Client: The target is the DUF3168 domain-containing protein from Rothia terrae, with this sequence: MNPTEFVQTVLSQAIDVPVHSQVPLQVPDTFLLHTMTANRPVANGPVTASMDTSFAISVISPSNAKAFAIAQKVTEIFEDIYEQGKEVGSSGLAYFSAEMLPLKQPNVSAVTEKLSHQYNAQYRLIIT

The starting minibinder is: SAEEERRRIIELMHQINLAIVNILRFQQDNPNPDPDDQRENAALVARFDAAMADPNATSADYQAILDELLALLAKVIEHSQ

Here is the predicted structure of the unmutated complex.
Amino acid sequence: MNPTEFVQTVLSQAIDVPVHSQVPLQVPDTFLLHTMTANRPVANGPVTASMDTSFAISVISPSNAKAFAIAQKVTEIFEDIYEQGKEVGSSGLAYFSAEMLPLKQPNVSAVTEKLSHQYNAQYRLIIT
Amino acid sequence: SAEEERRRIIELMHQINLAIVNILRFQQDNPNPDPDDQRENAALVARFDAAMADPNATSADYQAILDELLALLAKVIEHSQ
Repeated sequence: MNPTEFVQTVLSQAIDVPVHSQVPLQVPDTFLLHTMTANRPVANGPVTASMDTSFAISVISPSNAKAFAIAQKVTEIFEDIYEQGKEVGSSGLAYFSAEMLPLKQPNVSAVTEKLSHQYNAQYRLIIT
Repeated sequence: SAEEERRRIIELMHQINLAIVNILRFQQDNPNPDPDDQRENAALVARFDAAMADPNATSADYQAILDELLALLAKVIEHSQ
């Protein structure tokens, strides 16, 4: 399964909020957004289709607490797949790492309570 | 350095996505959204998609998109009041 399909499937099966690879025109209250930022075949592995990927994954919500809780679940889900040797759609993880990024607020005043918050993480996933 | 450039682009991509979300939220809640603002947002999203597909795109390209999105967000907020 291609890397974007793997991430979409893993998150959609495990987390009960909408999961998107692009900002949808009708924006949900709370949702996950994932973007592949790197994709390379494994240079000296078996001839199998292993992909060394990086994903930017955001949890976006008007609620900071909801965004944080879901961000923790995302990390736990990938960690569990990696540690338990799980398969999703005949794919698995040979490697997993996560880097949480600092939360940045937009520089827009006046109606800040209506603005959404996000928790951002960069994931490196070697998908088998 | 190439490492610093990549990190700046990822940071900008996050900020761009959040700006787009906020623009769309204000427009969803507005019974009379300004169609010029809707067209401007769609054009900026298309520029963002094009930059992501371009291996030669730089952080300056993404910063320009973000700057325009933040200006649009300010207009959308003003129009919703």

Consultant: All the structures and binding outcomes we discuss are computed predictions, not measurements.

Client: In the first round, does the binder with Phe26→Tyr hold the target more tightly than the starting design?

Consultant: No, predicted binding is essentially unchanged. On the binder's first helix, Phe26 rests against the target's Val111 and Lys114. Tyrosine keeps the Lys114 contact, reaches Leu115 and hydrogen-bonds to the Val111 backbone, while binder Ile10 loses touch with target Gln122. The added hydroxyl brings no net benefit, so Phe26 stays.

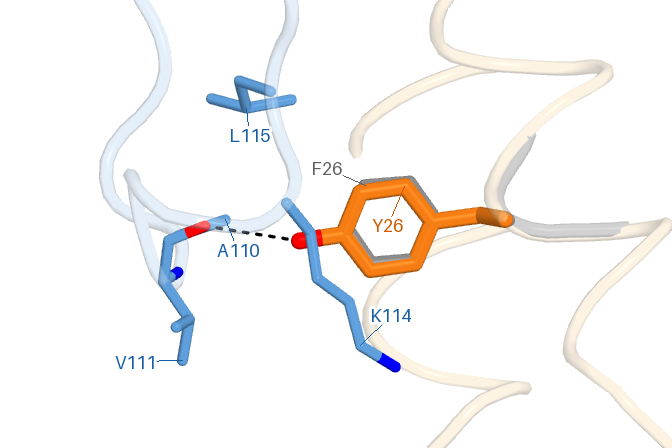
Phe26→Tyr near target Val111, Lys114 and Leu115, with the old side chain gray, the new one orange and target residues blue. Dashes in these pictures mark polar contacts in a single prediction; only those that persist from model to model count as bonds in the text.

Client: Is the effect of Gln63→Arg on affinity positive, negative or null?

Consultant: Null, as modelled. This position is on the binder's third helix, and neither side chain makes lasting contact with the target, so the new charge has no evident partner. The edit is dropped.

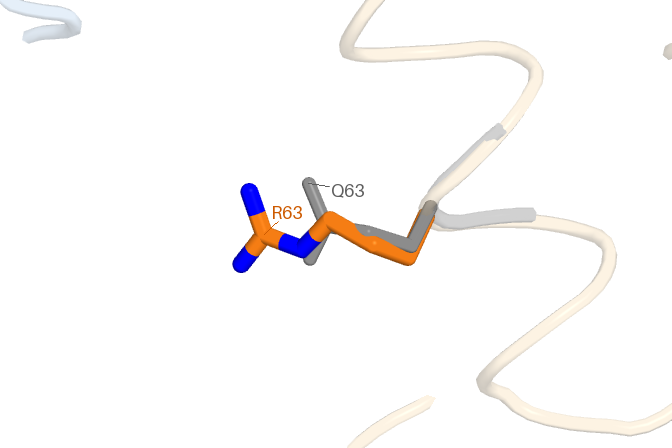
Gln63→Arg, with no target residue near enough to draw.

Client: Verdict on Arg7→Gln?

Consultant: Neutral, by prediction. Arg7, early in the first helix, forms a salt bridge with target Glu99. Glutamine gives that up, and binder Arg25 also slips off target Pro62. The bridge may be worth little because water competes for both charges. We keep the starting design.

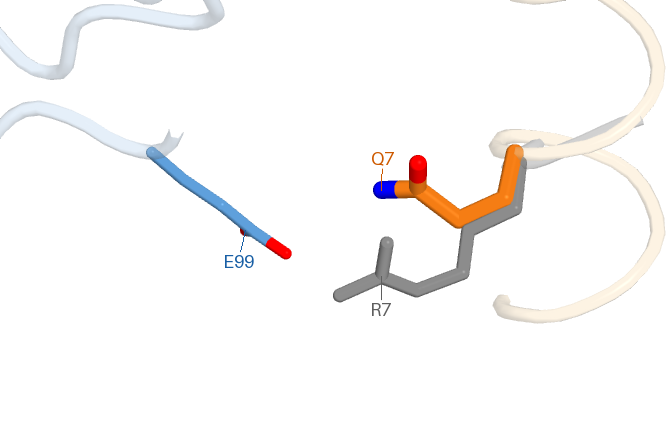
Arg7→Gln beside target Glu99.

Client: How would you tag His14→Trp: better, worse or tie?

Consultant: A predicted tie. His14 faces the target's strands from the first helix, touching Ala56 and hydrogen-bonding to Ser58 and Asn120. Tryptophan trades those bonds for broader packing that takes in target Leu101 and Ala121, and it retains a backbone hydrogen bond with Gln118. Binder Ile10 loses target Gln122. The gains and losses may cancel, and the edit is not kept.

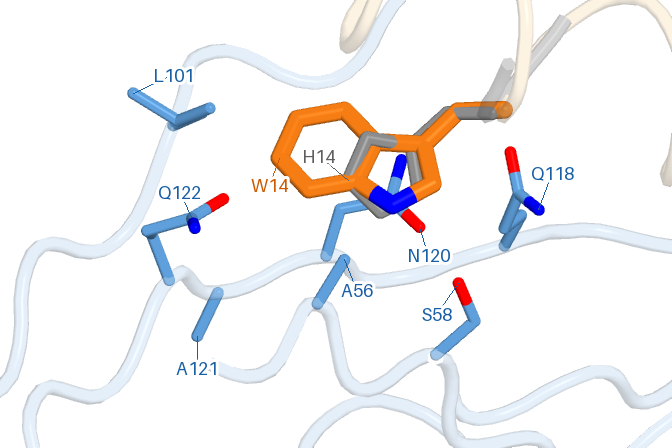
His14→Trp among target Ala56, Ser58, Leu101 and Asn120.

Client: What's the binding outcome of Leu24→Met?

Consultant: A predicted reduction. Leu24, on the first helix, sits against Val27 in a target loop. Methionine touches both Val27 and Leu25 there, but binder Asn17 loses contact with target Val23. Longer reach need not mean better fit, and a flexible methionine may cost more to hold in place. Leucine stays.

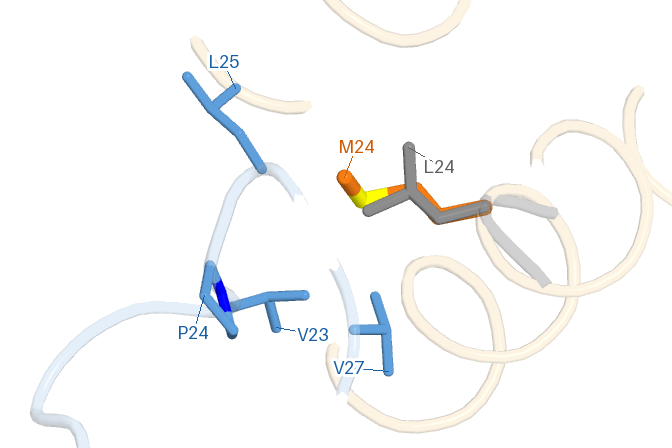
Leu24→Met near target Val23, Leu25 and Val27.

Client: Does Gln28→Leu bind more tightly than the best design so far?

Consultant: No, binding is predicted to be far weaker. Near the end of the first helix, Gln28 lies against target Gln26 and Val27 and hydrogen-bonds to the Val27 backbone. Leucine's side chain cannot make that bond, which may be an important anchor. The variant has no reliable modelled placement, so its contacts are unknown, and it is discarded.

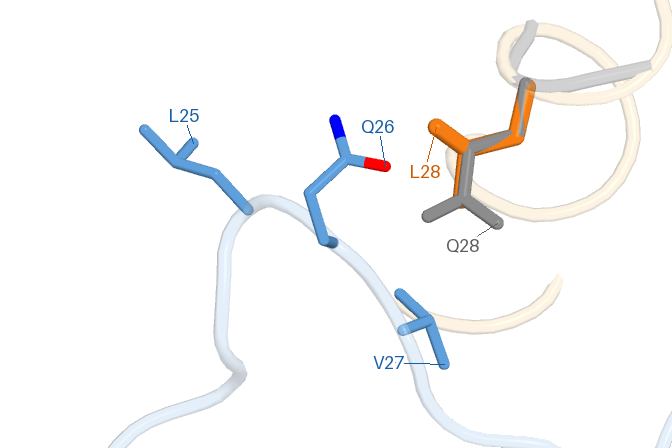
Gln28→Leu laid onto the earlier design's pose, beside target Leu25, Gln26 and Val27.

Client: Is Asn22→Ile positive, negative or null for affinity?

Consultant: Null in the prediction. Asn22, on the first helix, touches target Leu115 and hydrogen-bonds to the Ser116 backbone, whereas isoleucine leans on target Thr112. Binder Val21 gains target Val27, while binder Ile10, Leu18 and Arg25 shed some packing. The new contacts may offset the losses, but we stay with asparagine.

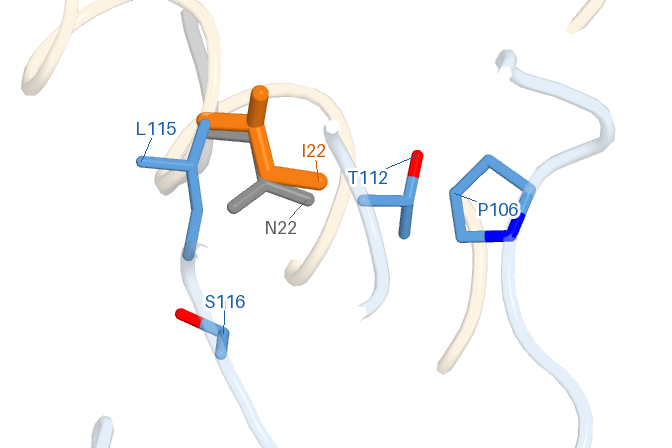
Asn22→Ile with target Thr112, Leu115 and Ser116.

Client: Your verdict on Gln15→Asp?

Consultant: Beneficial, as computed. Gln15, midway along the first helix, only grazes Lys104 in a target loop. Aspartate settles against that lysine and forms a salt bridge. Binder His14 also picks up Lys104, giving up target Ala56 and Ser58. Matching the positive charge probably explains the gain, and this becomes the best design so far.

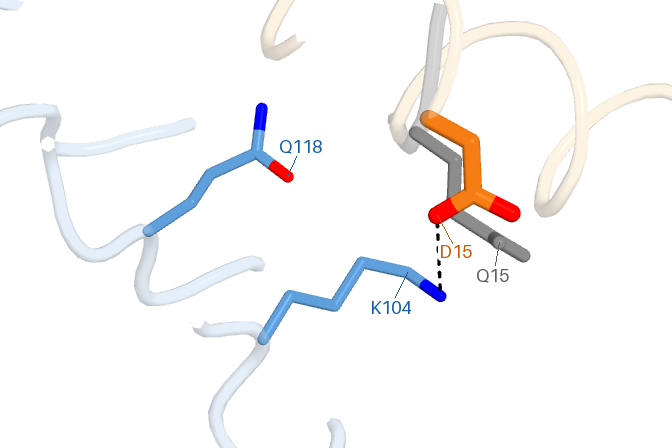
Gln15→Asp near target Lys104 and Gln118.

Client: With Asp15 in place, is Glu11→Lys better, worse or a tie?

Consultant: Worse, by prediction. Glu11 lies a helical turn from Asp15 and also forms a salt bridge with target Lys104. Lysine finds no stable contact, and binder His14 returns from Lys104 to target Ala56 and Ser58. Reversing the charge probably turns attraction into repulsion, so Glu11 stays.

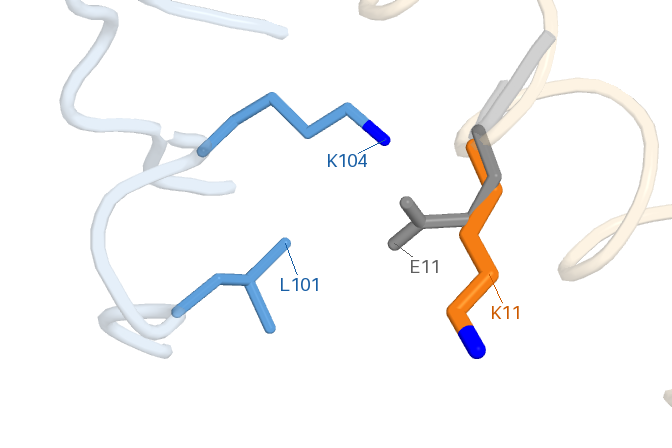
Glu11→Lys near target Leu101 and Lys104.

Client: What happens to binding with Ile10→Ser?

Consultant: A large predicted reduction. From the first helix, Ile10 covers Thr37 and Gln122 on the target's strands. Serine hydrogen-bonds to Gln122 but loses that packing, and binder His14 and Asp15 no longer nestle against target Lys104. A small polar group seems a poor substitute for hydrophobic bulk here. We keep isoleucine.

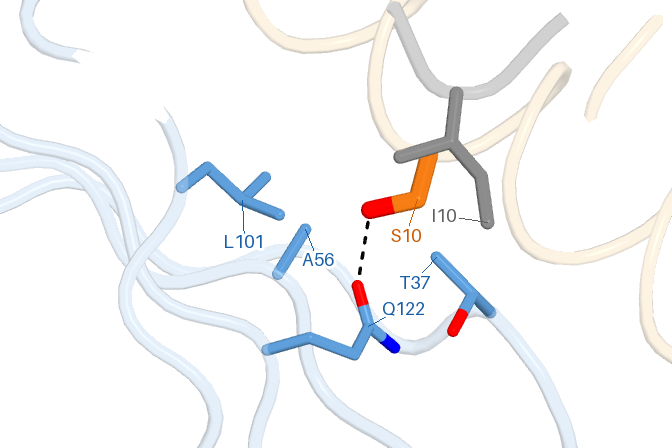
Ile10→Ser with target Thr37, Ala56, Leu101 and Gln122.

Client: Does Arg25→Trp give tighter binding than the best design so far?

Consultant: No, modelled binding is weaker. Arg25, on the first helix, touches target Val27, Asp29 and Pro62, and hydrogen-bonds to Ser116 and the backbones of Pro28 and Asp29. Tryptophan spreads onto target Lys114 and Leu115 but makes none of those bonds, and binder Phe26 loses Lys114. The ring apparently cannot replace arginine's polar network, so the edit is dropped.

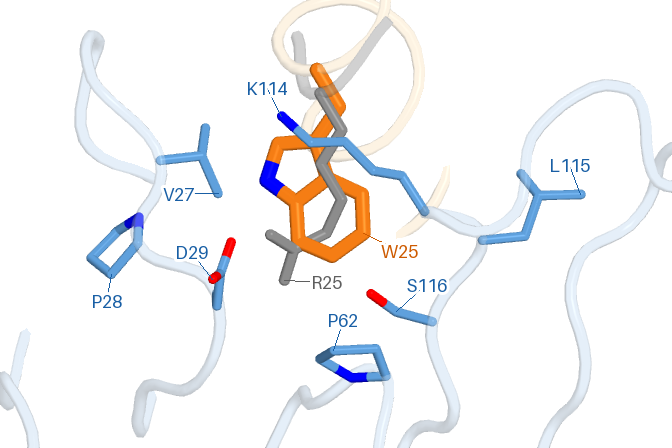
Arg25→Trp among target Val27, Asp29, Pro62, Lys114 and Ser116.

Client: Is the effect of Leu18→Ala positive, negative or null?

Consultant: Negative for predicted affinity. Leu18 reaches from the middle of the first helix to target Ser116 and Gln118, while alanine hardly brushes Gln118. Neighbouring contacts shift too, with binder Met13 gaining target Thr37 and binder His14 leaving target Lys104. A methyl group is probably too small to fill the space. Leu18 remains.

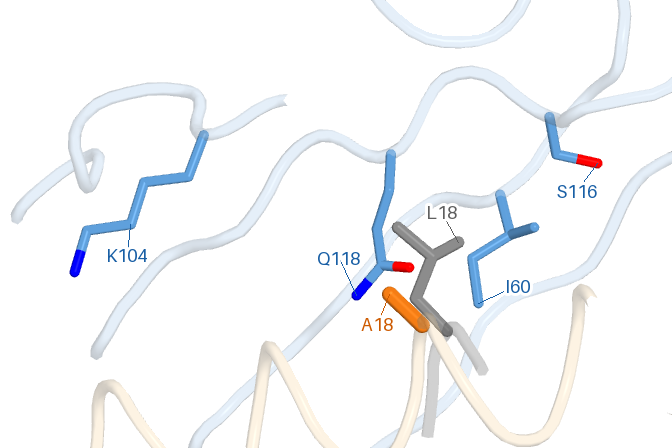
Leu18→Ala near target Ile60, Lys104, Ser116 and Gln118.

Client: Verdict on His14→Phe?

Consultant: Beneficial, in the prediction. Phenylalanine gives up histidine's hydrogen bond to target Asn120, but still lies against Asn120 and Lys104 and keeps the backbone bond with Gln118. It adds target Ala56 and Leu101, nonpolar partners that likely suit its ring. Tryptophan also reaches them and only ties, so size may matter, although that round lacks Asp15 and is not a clean comparison. The best design so far now carries Gln15→Asp + His14→Phe.

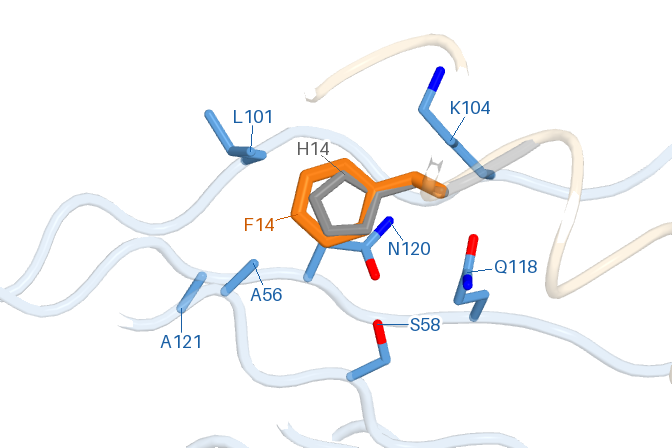
His14→Phe among target Ala56, Leu101, Lys104 and Asn120.

Client: Better, worse or tie for Leu24→Asp?

Consultant: Worse, as modelled. Both side chains touch target Val27, so the contacts alone don't explain it. Placing a carboxylate against a nonpolar valine plausibly strips away water without supplying a partner. Since methionine also loses, leucine's shape may count as well as its hydrophobicity, and we keep it.

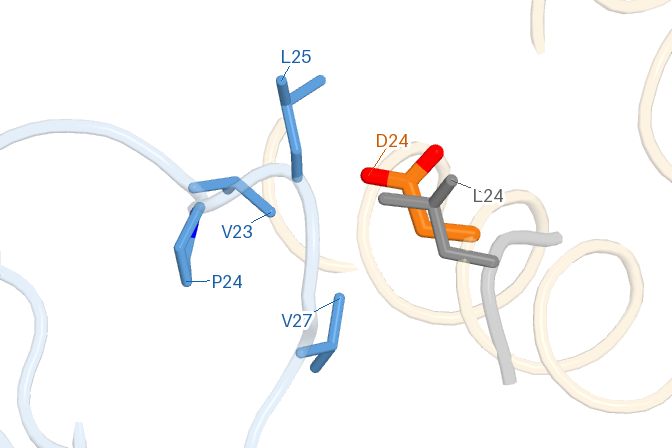
Leu24→Asp beside target Val23, Pro24, Leu25 and Val27.

Client: What's the binding outcome of Arg25→Tyr?

Consultant: A computed reduction. Tyrosine lies along target Val27, Pro28 and Asp29 and preserves the hydrogen bonds to that loop's backbone. It loses target Pro62, however, and touches Ser116 without bonding to it. With both aromatic replacements falling short, arginine's fuller bonding or its positive charge near target Asp29 may be what matters. Arg25 stays.

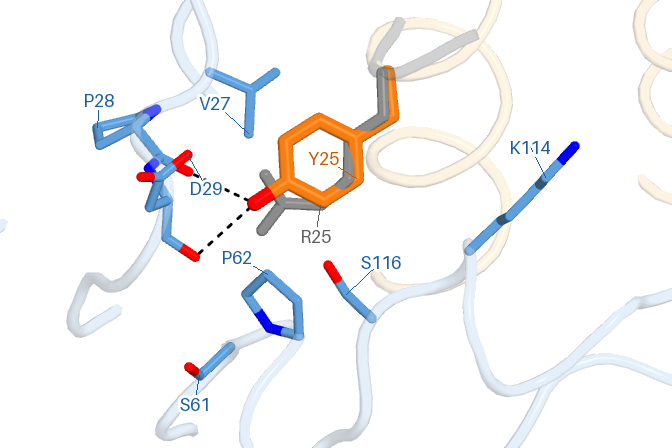
Arg25→Tyr with target Pro28, Asp29, Pro62 and Ser116.

Client: Does the Val21→Gln variant bind more tightly than the best design so far?

Consultant: No, it is expected to bind far more weakly. Val21, on the first helix, fits a hydrophobic patch formed by target Val23, Phe31 and Ile60. The variant cannot be placed on the target with confidence, so I can only infer that glutamine is too long and polar for that patch. Valine is retained.

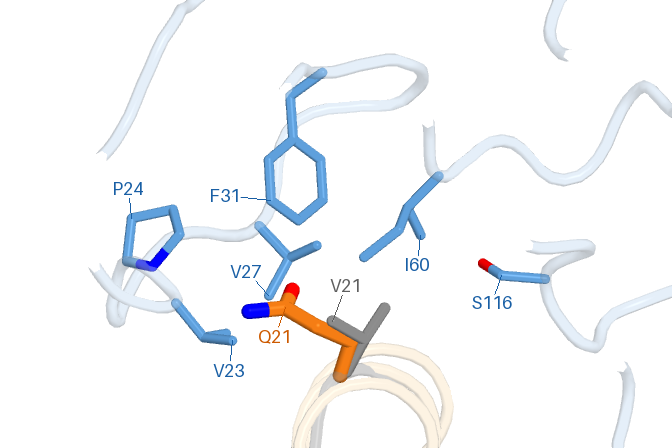
Val21→Gln laid onto the earlier design's pose, near target Val23, Phe31 and Ile60.

Client: Positive, negative or null for Asn56→Asp?

Consultant: Null, by prediction. This residue sits in a binder loop, and neither version engages the target consistently. Unlike Asp15, this added negative charge has no partner across the interface. It is not carried forward.

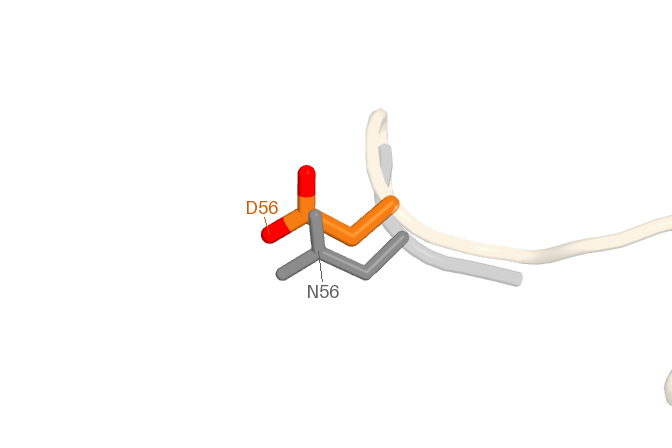
Asn56→Asp, with no target residue close enough to show.

Client: What's the verdict on Phe26→Leu?

Consultant: Beneficial for predicted binding. In the current design, Phe26 rests on target Leu115, and leucine does the same. Nearby, binder Asn22 gains packing against target Ser116. The smaller side chain may let the helix settle against this loop in a way that phenylalanine and tyrosine do not, though the contacts give limited evidence. Leu26 joins the best design so far.

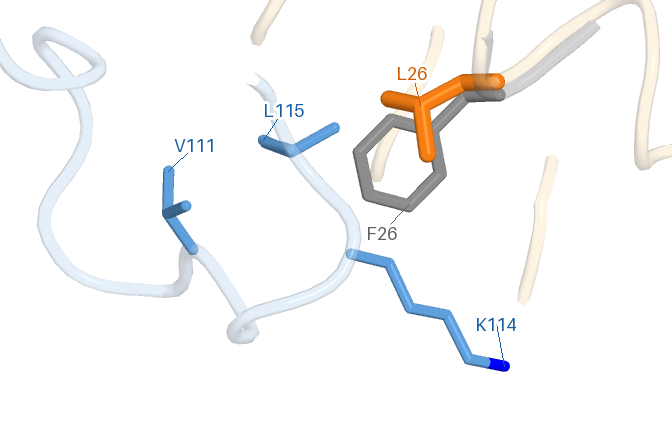
Phe26→Leu near target Val111, Lys114 and Leu115.

Client: Would you tag Ala74→Glu as better, worse or a tie?

Consultant: A modelled tie. Ala74, on the third helix, has no persistent target contact. Glutamate reaches target Val108 and hydrogen-bonds to Ser109, including its backbone. The cost of ordering and partly dehydrating the side chain may cancel these gains, and alanine stays.

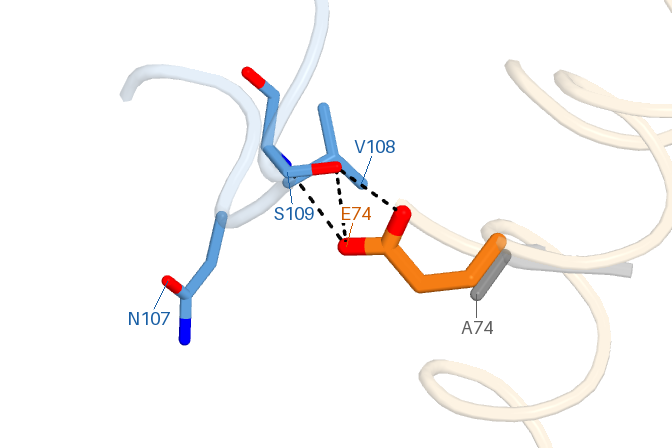
Ala74→Glu beside target Asn107, Val108 and Ser109.

Client: Which design comes out best overall?

Consultant: The one with His14→Phe + Gln15→Asp + Phe26→Leu. It is predicted to bind far better than the start, and its interface is modelled with confidence. Its sequence is: SAEEERRRIIELMFDINLAIVNILRLQQDNPNPDPDDQRENAALVARFDAAMADPNATSADYQAILDELLALLAKVIEHSQ

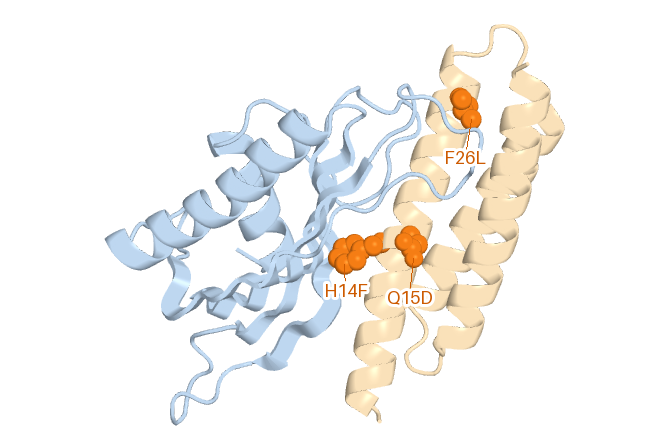
The whole final complex, with the target pale blue, the binder pale orange and the changed side chains Phe14, Asp15 and Leu26 as orange spheres.

Client: So what does this target want from a binder?

Consultant: The predictions favor a first helix that lays nonpolar side chains across the target's strands and neighbouring loops. That means binder Ile10 on target Thr37 and Gln122, Phe14 on target Ala56 and Leu101, Leu18 on target Ser116 and Gln118, and a compact Val21 on target Val23, Phe31 and Ile60. Leucine is the preferred residue among those tried at binder positions 24 and 26.

Around that core, they favor specific polar partners: acidic residues at binder positions 11 and 15 for target Lys104, and binder Arg25 and Gln28 to hydrogen-bond with the target backbone from Val27 to Asp29.

They disfavor shrinking binder positions 10 or 18, putting polar groups at 21 or 24, reversing the charge at 11, or replacing Arg25 with an aromatic residue or Gln28 with leucine. The edits at 7, 22, 56, 63 and 74 leave predicted binding about the same, even where they make or break a polar contact.